The target is the molybdopterin-guanine dinucleotide biosynthesis protein B (MobB) domain-containing protein from Sulfobacillus.

Target sequence: MRVFHIVGYSNVGKTRLIESLCQHLKGRVLVLKFSHHSPSDRPGSDTDRFAAHHADTLLIQPGQTTWRSSLALPIDWPQVAQHFEWMIWEGGKHFPTPKIVFNSADILEHVSNIRLIIGPPSQKLSKVCVYTACLPLSEETRNKLAEYIIEKQQTLSFEWNDPSAHMVLHPEFRG

Starting minibinder sequence: MRRYVEMVVRYKGASDEQVLDFLFRKGLKVLAAGQGLKKDEVLRALHEYLGIKYSVTVRIVEEN

Computed backbone of the complex, before any changes:
């Protein structure tokens, strides 16, 4: 299972980009989202948008996790890579996983392991891709960006079973 | 018509890291529609695994 980890502040076009990725990706997609809002799972929410593109959704909120699936089979979550070809991970910018970052405000000071910077012209960094665009993304731009991300998946994504991806979880949180 | 399974897990005092560790290292088994809902088994596994107070709601949703 390959993972795209996408981070950014509110209202930069993350949700619309994730919808475009769900539409263009071949295979089963799991969308993992960190949210600070408890009631965001009402009809017309972000998770309903992703589900309309046949993605399973996992919404992590303060004090609550919501899973929604159209799969009629048991899921063994430690073996999640057997159930999905793709994960799109939204939010959780403090995790050290390889990231696609929407460059707005001060976000670049608060994230690590950047693979792609999306937004206004920025200083080029060694071994970091840059996609110059106005934020929030227009509909035309987000579809082109989704195609670009998929084309560059070897650089912009990581394997879920990669030992470095498991370092996201601090060793003392083993159970 | 749209049919899906929804599972909602509520808890207190867990960090984002603990939630991910629970889901992807320690695991939940979810029995999908057509096999019945095994809430008692899920609740027992969550209690044994997290050691924290929690509740689980599992339902099958059908929308026209």
């Amino acid at each position: 299972m390959r993972v795209f980890h996408i981070v950014g502040y509110s209202n930069v076009g993350k949700t619309r980009l994730i919808e475009s990725l769900c539409q263009h990706l071949k295979g089963r997609v799991l969308v993992l989202k960190f949210s600070h809002h408890s009631p965001s799972d009402r009809p017309g929410s972000d998770t309903d948008r992703f589900a309309a593109h046949h993605a399973d959704t996992l919404l992590i909120q303060p004090g609550q996790t919501t899973w929604r699936s159209s799969l009629a089979l048991p899921i063994d979550w430690p073996q999640v890579a057997q159930h999905f070809e793709w994960m799109i991970w939204e939010g959780g910018k403090h995790f050290p996983t390889p990231k696609i970052v929407f460059n707005s405000a001060d976000i670049l000071e608060h994230v690590s392991n950047i693979r792609l910077i999306i937004g206004p012209p920025s200083q080029k960094l060694s071994k970091v891709c840059v996609y110059t665009a106005c934020l929030p993304l227009s509909e035309e731009t987000r579809n082109k960006l989704a195609e670009y991300i998929i084309e560059k998946q070897q650089t912009l994504s990581f394997e879920w079973n990669d030992p470095s991806a498991h370092m996201v979880l601090h060793p003392e949180f083993r159970g | 018509m749209r049919r899906y399974v929804e599972m909602v897990v509520r808890y207190k005092g867990a960090s984002d890291e603990q939630v991910l560790d629970f889901l992807f290292r320690k695991g939940l088994k979810v029995l999908a529609a057509g096999q019945g809902l095994k809430k008692d088994e899920v609740l027992r596994a969550l209690h044994e695994y997290l050691g924290i107070k929690y509740s689980v709601t599992v339902r099958i949703v059908e929308e026209n």

Every structure and binding outcome described here is a computational prediction, and none has been measured.

## Variant 1: L20R

What happens when L20, in the binder's first helix, becomes arginine? Predicted affinity falls sharply. The leucine nestles against the target's F34, W89 and F95, whereas the variant cannot be placed reliably on the target. An aromatic patch suits a greasy side chain, and burying a charged group there is probably too costly.

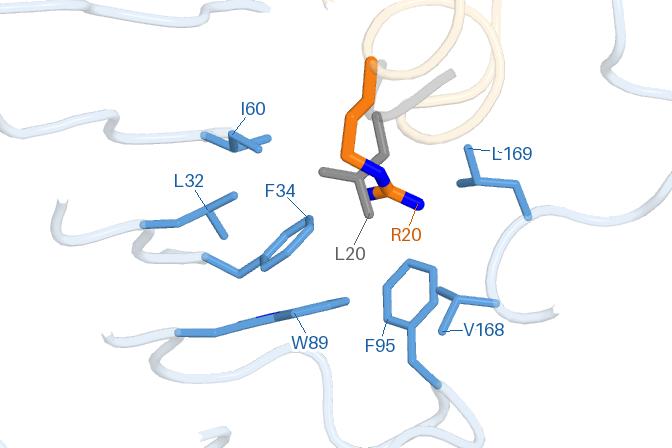
L20R overlaid on the parent's pose near target F34, W89 and F95, with the old side chain gray, the new one orange and target residues blue. The close-ups each come from a single predicted structure, whose polar contacts are dashed; the discussion ignores those that don't recur across predictions.

## Variant 2: G36S

Does G36S, further along the same helix, make a difference? It is predicted to be neutral. Neither glycine nor serine keeps a lasting contact with the target, so the added hydroxyl apparently has nothing to engage. The parent sequence keeps G36.

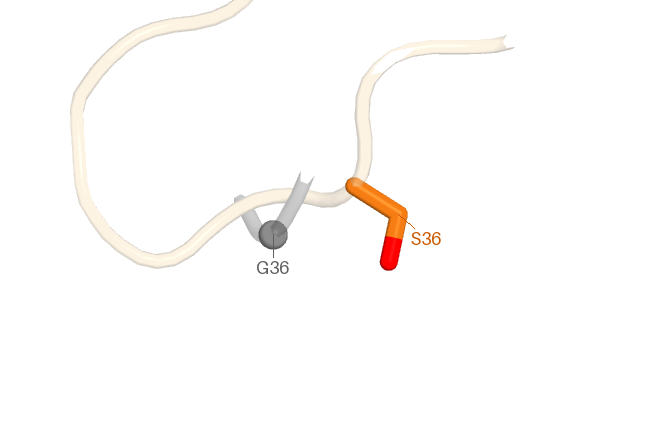
G36S, with no target residue close enough to be drawn.

## Variant 3: Q18S

How does the binder fare with Q18S in its first helix? It comes out behind in the prediction. Q18 rests against the target's F173, and with serine the binding arrangement becomes uncertain. Glutamine can lay its methylene groups along an aromatic ring, while serine may be too short to do so.

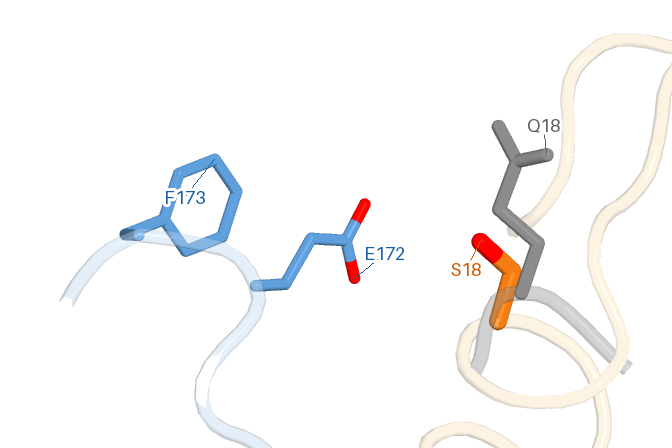
Q18S beside target E172 and F173.

## Variant 4: R2K

What follows from exchanging one positive residue for another with R2K, in the binder's first strand? Predicted affinity holds steady. Arginine only grazes the target's D48 and A51, and lysine similarly brushes A51 and A52. The binder's E63 also comes near the like-charged target D48, with no evident net penalty. The swap is not kept.

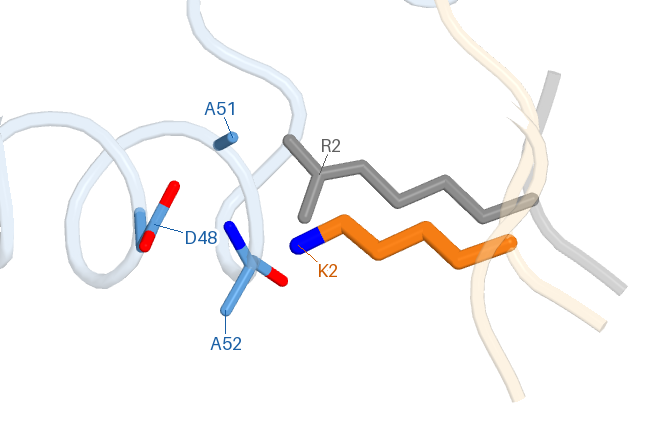
R2K near target D48, A51 and A52.

## Variant 5: S55D

What does a negative charge do in the binder's third strand? S55D is predicted to be tolerated, with no gain. Neither serine nor aspartate engages the target consistently, which probably leaves the charge without an effect on the interface. S55 stays.

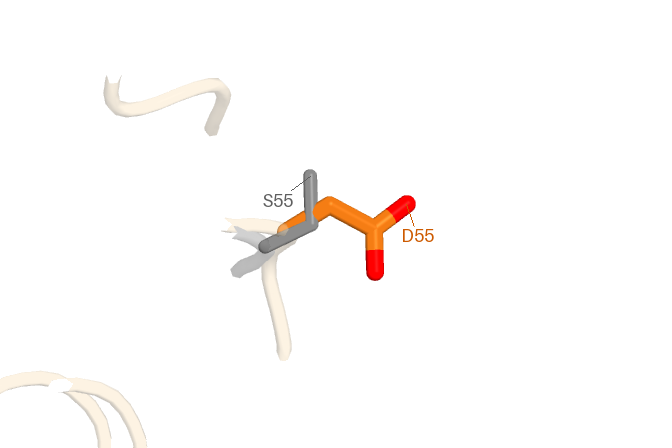
S55D, with no target residue within drawing range.

## Variant 6: D21E

Does lengthening an acidic side chain in the first helix, through D21E, matter? The variant comes out level in the prediction. D21 lies against the target's L169, which glutamate only skims, and the binder's F24 loses its contact with target L58. These small rearrangements seem to cost little, and the parent sequence is unchanged.

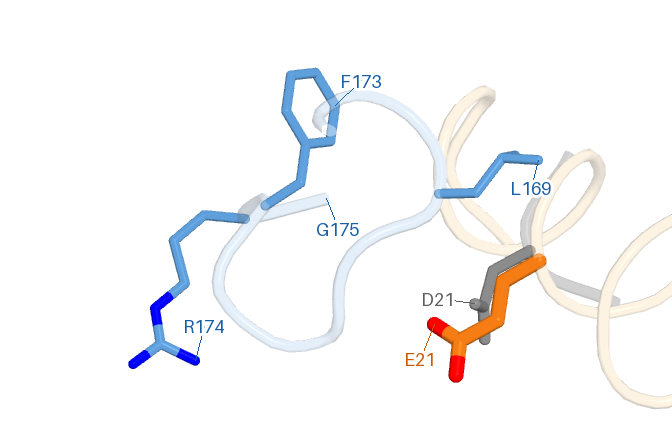
D21E near target L169, F173, R174 and G175.

## Variant 7: V30M

What is the effect of V30M in the binder's first helix? The swap is predicted to be deleterious. Valine sits against the target's W67, but with methionine no dependable binding arrangement emerges. Both residues are hydrophobic, so shape is the likelier issue: the longer, more flexible chain may not fit where the compact one does.

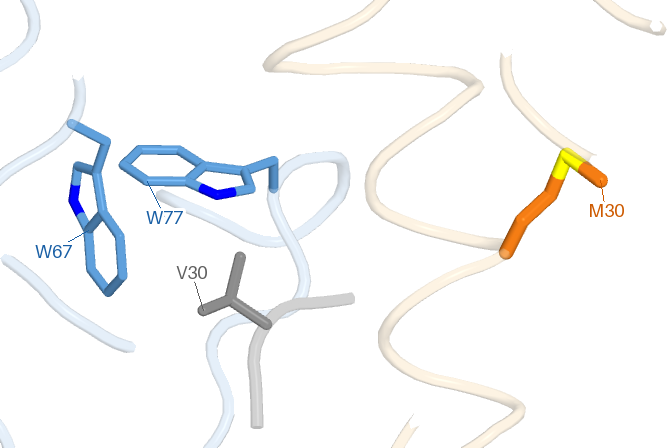
V30M superimposed on the parent's pose, beside target W67 and W77.

## Variant 8: H47F

What happens with H47F, in the binder's second strand? Predicted affinity rises greatly, and this variant becomes the parent sequence. Neither histidine nor phenylalanine makes a sustained contact with the target. Elsewhere, binder V8 loses its contact with target T66, and binder V19 no longer presses against target I60.

The contacts do not explain the gain. One possibility is that the more hydrophobic ring steadies the binder's own fold. All subsequent variants carry F47.

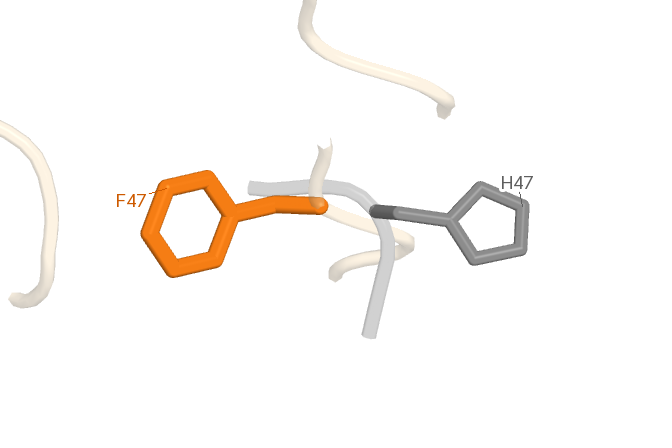
H47F, with no target residue near enough to show.

## Variant 9: G27A

How much does a single methyl group matter in G27A, in the first helix? The variant comes out far behind in the prediction. Neither residue has a persistent target contact, and the binder even gains contacts elsewhere, from V19 to target I60 and from F24 to target M87. These changes do not account for the loss. Alanine usually suits a helix, so this spot may simply lack room for a side chain.

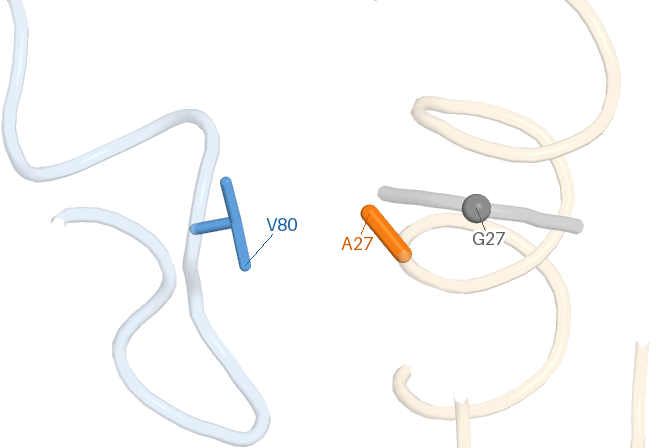
G27A near target V80, with the old binder laid onto the new pose.

## Variant 10: Y11Q

What does Y11Q do in the loop after the binder's first strand? It is predicted to be severely damaging, and the complex no longer has a trustworthy pose. Y11 lies against the target's G63 and Q64 and hydrogen-bonds to T65 and to the backbone of Q61 and Q64. Its own backbone also pairs with that of G63.

Glutamine can form hydrogen bonds too, but it lacks tyrosine's reach and rigid, flat surface. The ring probably both covers this target turn and positions the hydroxyl.

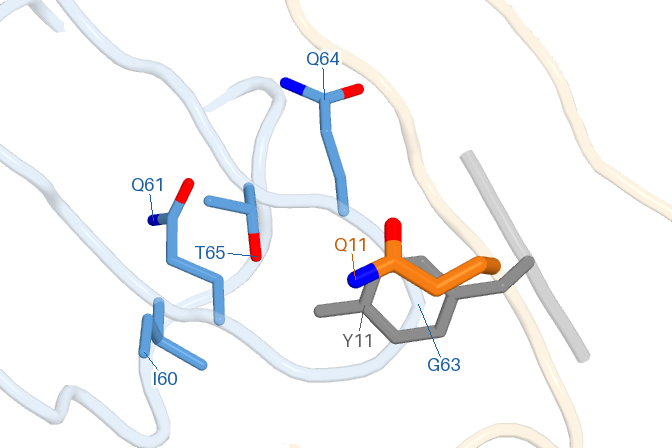
Y11Q overlaid on the parent's pose, with target Q61, G63, Q64 and T65.

## Variant 11: D16K

How does the charge reversal D16K, early in the first helix, turn out? Predicted affinity falls steeply. D16 tucks against the target's F34 and F95, while the lysine variant has no well-defined placement. A long, positive side chain may fit poorly beside these rings. Aspartate near the start of a helix also tends to stabilize it, so the binder's own structure could suffer as well.

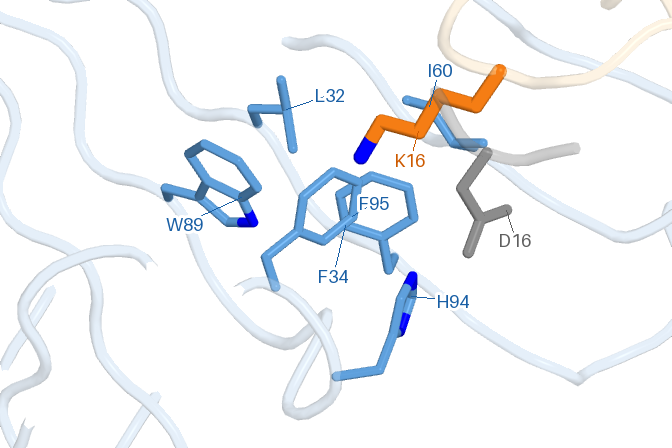
D16K superimposed on the parent's pose near target F34, H94 and F95.

## Variant 12: R25D

What about reversing a charge in the other direction, with R25D in the same helix? The swap is predicted to be strongly deleterious. R25 makes only glancing contact with the target's W77, P163 and S164. Aspartate keeps none of this, and the binder settles in a different position.

Binder Y11 loses its hydrogen bonds to the backbone of target Q61 and Q64, and binder F24 leaves target W77. New contacts from binder V5, V19 and L23 to target L73, I60 and W77, respectively, do not compensate. The damage may come from this wider displacement more than from the loss of arginine's own light contacts.

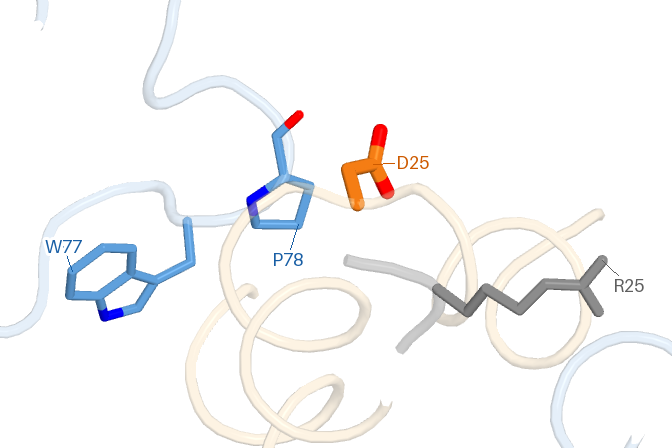
R25D near target W77 and P78, with the old binder laid onto the new pose.

## Variant 13: V9H

What results from V9H in the binder's first strand? This variant trails far behind in the prediction, with no reliable docking arrangement. V9 forms a backbone hydrogen bond with the target's T65, as part of the pairing between binder and target strands. Histidine has the same backbone groups, so that contact alone does not explain the result. Valine's branched, nonpolar side chain favors strands and may help hold this one in shape.

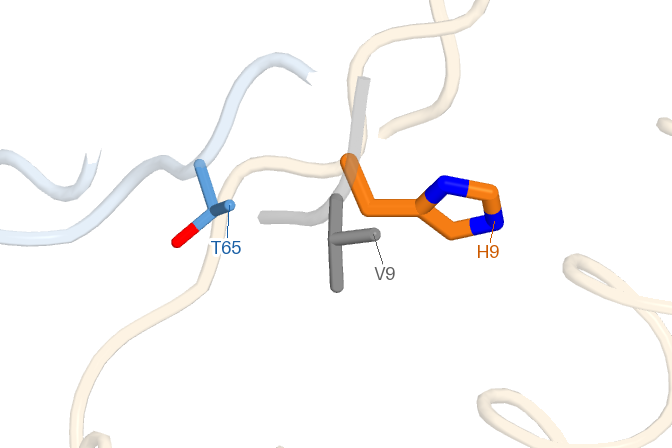
V9H overlaid on the parent's pose beside target T65.

## Variant 14: L23K

What happens when L23K places a lysine in the first helix? Predicted affinity drops a long way. L23 fits against the target's L58 and T65, and with lysine the binder's position is left unresolved. Lysine has a hydrocarbon stem, but its charged tip probably cannot stay hydrated against this largely nonpolar surface.

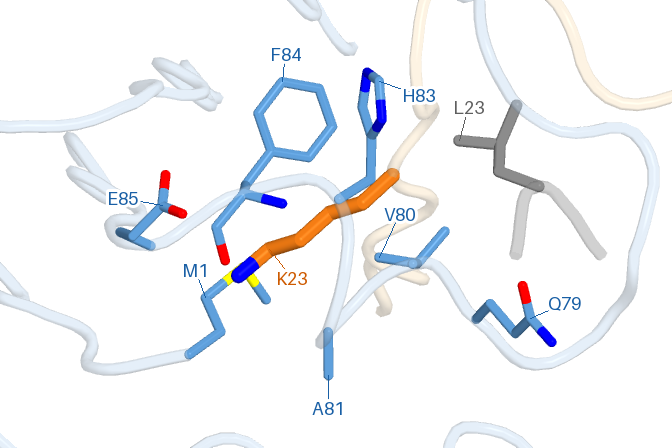
L23K superimposed on the parent's pose, with target residues including Q79, V80, H83 and F84.

## Variant 15: L23Q

How does an uncharged polar residue fare at that position? L23Q is also predicted to be highly damaging. The leucine's contacts with target L58 and T65 again give way to an uncertain complex. Since glutamine is neutral and close to leucine in size, charge cannot be the whole explanation. Both results suggest that position 23 needs a hydrophobic side chain.

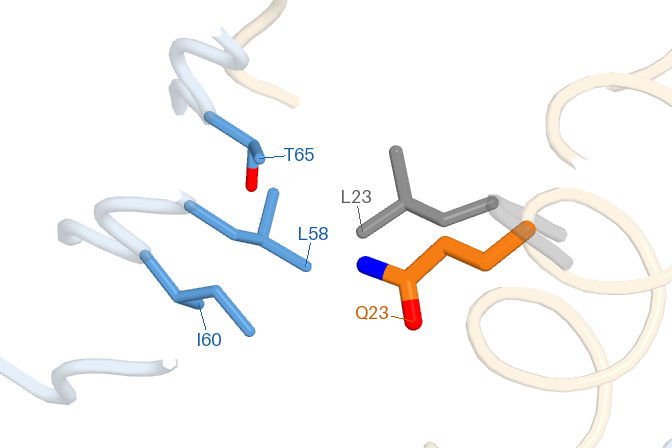
L23Q overlaid on the parent's pose near target L58, I60 and T65.

## Variant 16: L28A

What does trimming another leucine in this helix, with L28A, do? It is predicted to be neutral. L28 touches the target's W67, W77 and V80, while alanine retains only W67. The extra bulk seems dispensable, which shows that a residue can touch a broad surface without contributing much to predicted affinity. With nothing gained, the parent sequence keeps L28.

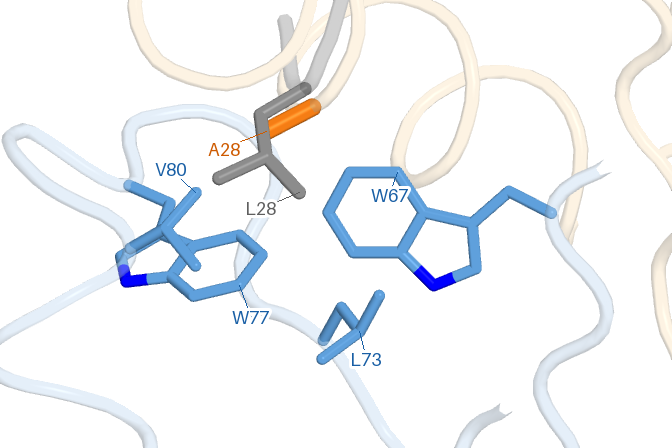
L28A among target W67, L73, W77 and V80.

## Variant 17: L20G

What if L20G removes the side chain at binder position 20 altogether? Predicted affinity falls heavily. In the current parent, L20 rests on the target's F34 and I60, and the glycine variant finds no convincing pose. Glycine would leave that surface uncovered and may loosen the helix. Together with L20R, this suggests that the site needs nonpolar bulk, which neither replacement suitably supplies.

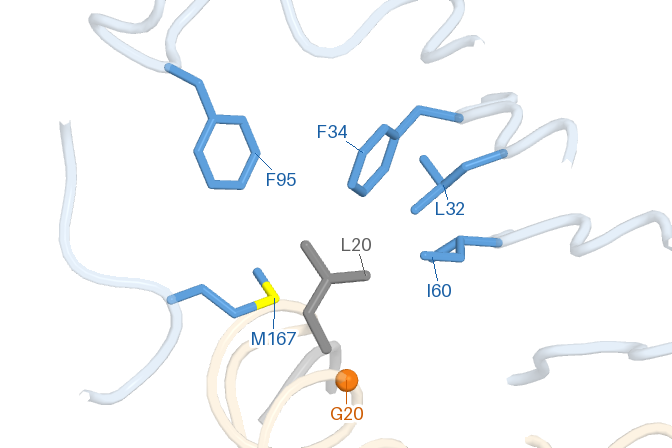
L20G superimposed on the parent's pose near target L32, F34, I60 and F95.

## Variant 18: K29E

How does K29E, in the first helix, affect the design? It comes out well behind in the prediction, by a large margin. K29 lightly brushes the target's I75 and W77, whereas glutamate has no stable contact and the binder moves on the target.

Binder Y11 loses its hydrogen bond to the target's Q61 backbone, L23 leaves target L58, and F24 leaves target W77. Binder V8 and L23 pick up target T66 and W77, respectively. As with R25D, replacing a peripheral positive residue with an acid seems to disturb the central contacts, though no lost salt bridge explains why.

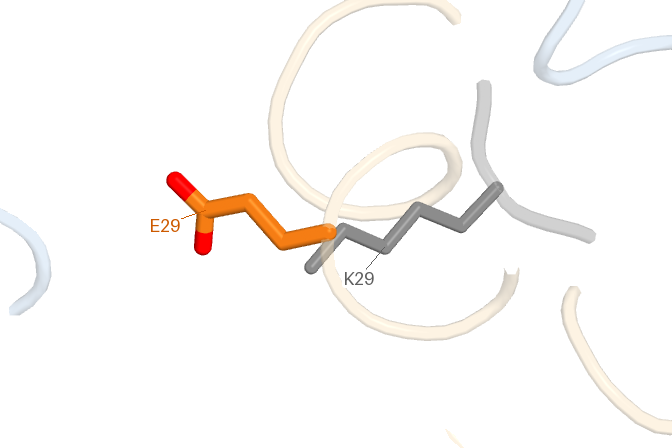
K29E, with the old binder laid onto the new pose and no target residue close enough to draw.

## Variant 19: V19I

What does one extra carbon do in V19I, in the binder's first helix? The swap is predicted to be beneficial and is carried forward. Valine only just reaches the target's I60 and T65, while isoleucine sits firmly against I60. Nearby, binder L23 gains target I60, binder L28 gains target H83, and binder F24 exchanges target W77 for M87. The slightly longer side chain probably fills a gap while preserving valine's branched, hydrophobic character.

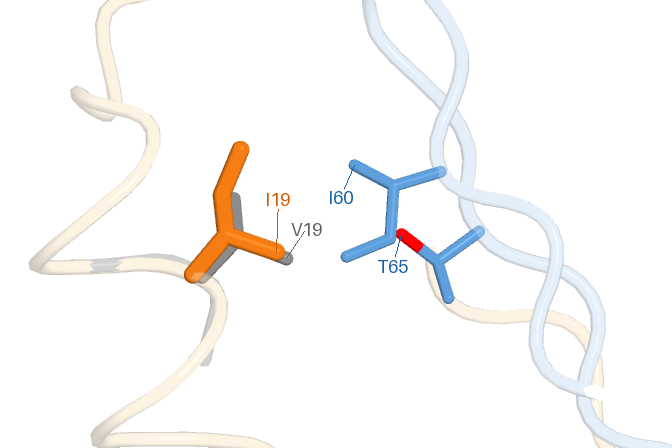
V19I beside target I60 and T65.

## The resulting design

The best design overall combines H47F and V19I. It comes out far ahead of the starting sequence in the prediction, and its interface is modelled with confidence.

Final sequence: MRRYVEMVVRYKGASDEQILDFLFRKGLKVLAAGQGLKKDEVLRALFEYLGIKYSVTVRIVEEN

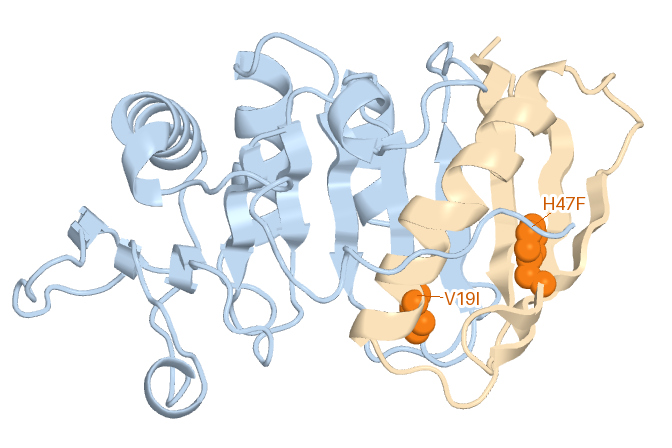
The whole final complex, with the target pale blue, the binder pale orange and the side chains that differ from the start as orange spheres.

## What this target wants from a binder

The predictions favor a binder that pairs a strand with the target and lays a hydrophobic helix face alongside it. Binder V5, M7 and V9 form backbone hydrogen bonds with target S69, W67 and T65, respectively, and binder E6 adds a salt bridge to target R68. Valine is preferred to histidine at position 9. Just beyond the strand, Y11 supplies a ring and hydrogen bonds to the target's Q61–T65 turn, a role glutamine does not fill.

On the helix, the predictions favor isoleucine at 19 against target I60, leucine at 20 against F34, I60, W89 and F95, and leucine at 23 against L58, I60, T65 and W67. Binder F24, L31 and A32 extend this nonpolar face, although no swap tests them. Around it, the preferred residues are aspartate at 16, glutamine at 18, glycine at 27, a compact valine at 30 and positive side chains at 25 and 29. Away from the interface, phenylalanine at 47 is strongly favored, possibly because it supports the fold.

The changes predicted to be damaging, and so worth avoiding, include charge or loss of bulk at 20, polar residues at 23, even a methyl group at 27, and charge reversal at 16, 25 or 29. Binder positions 2, 21, 28, 36 and 55 appear more forgiving, at least for the swaps tried.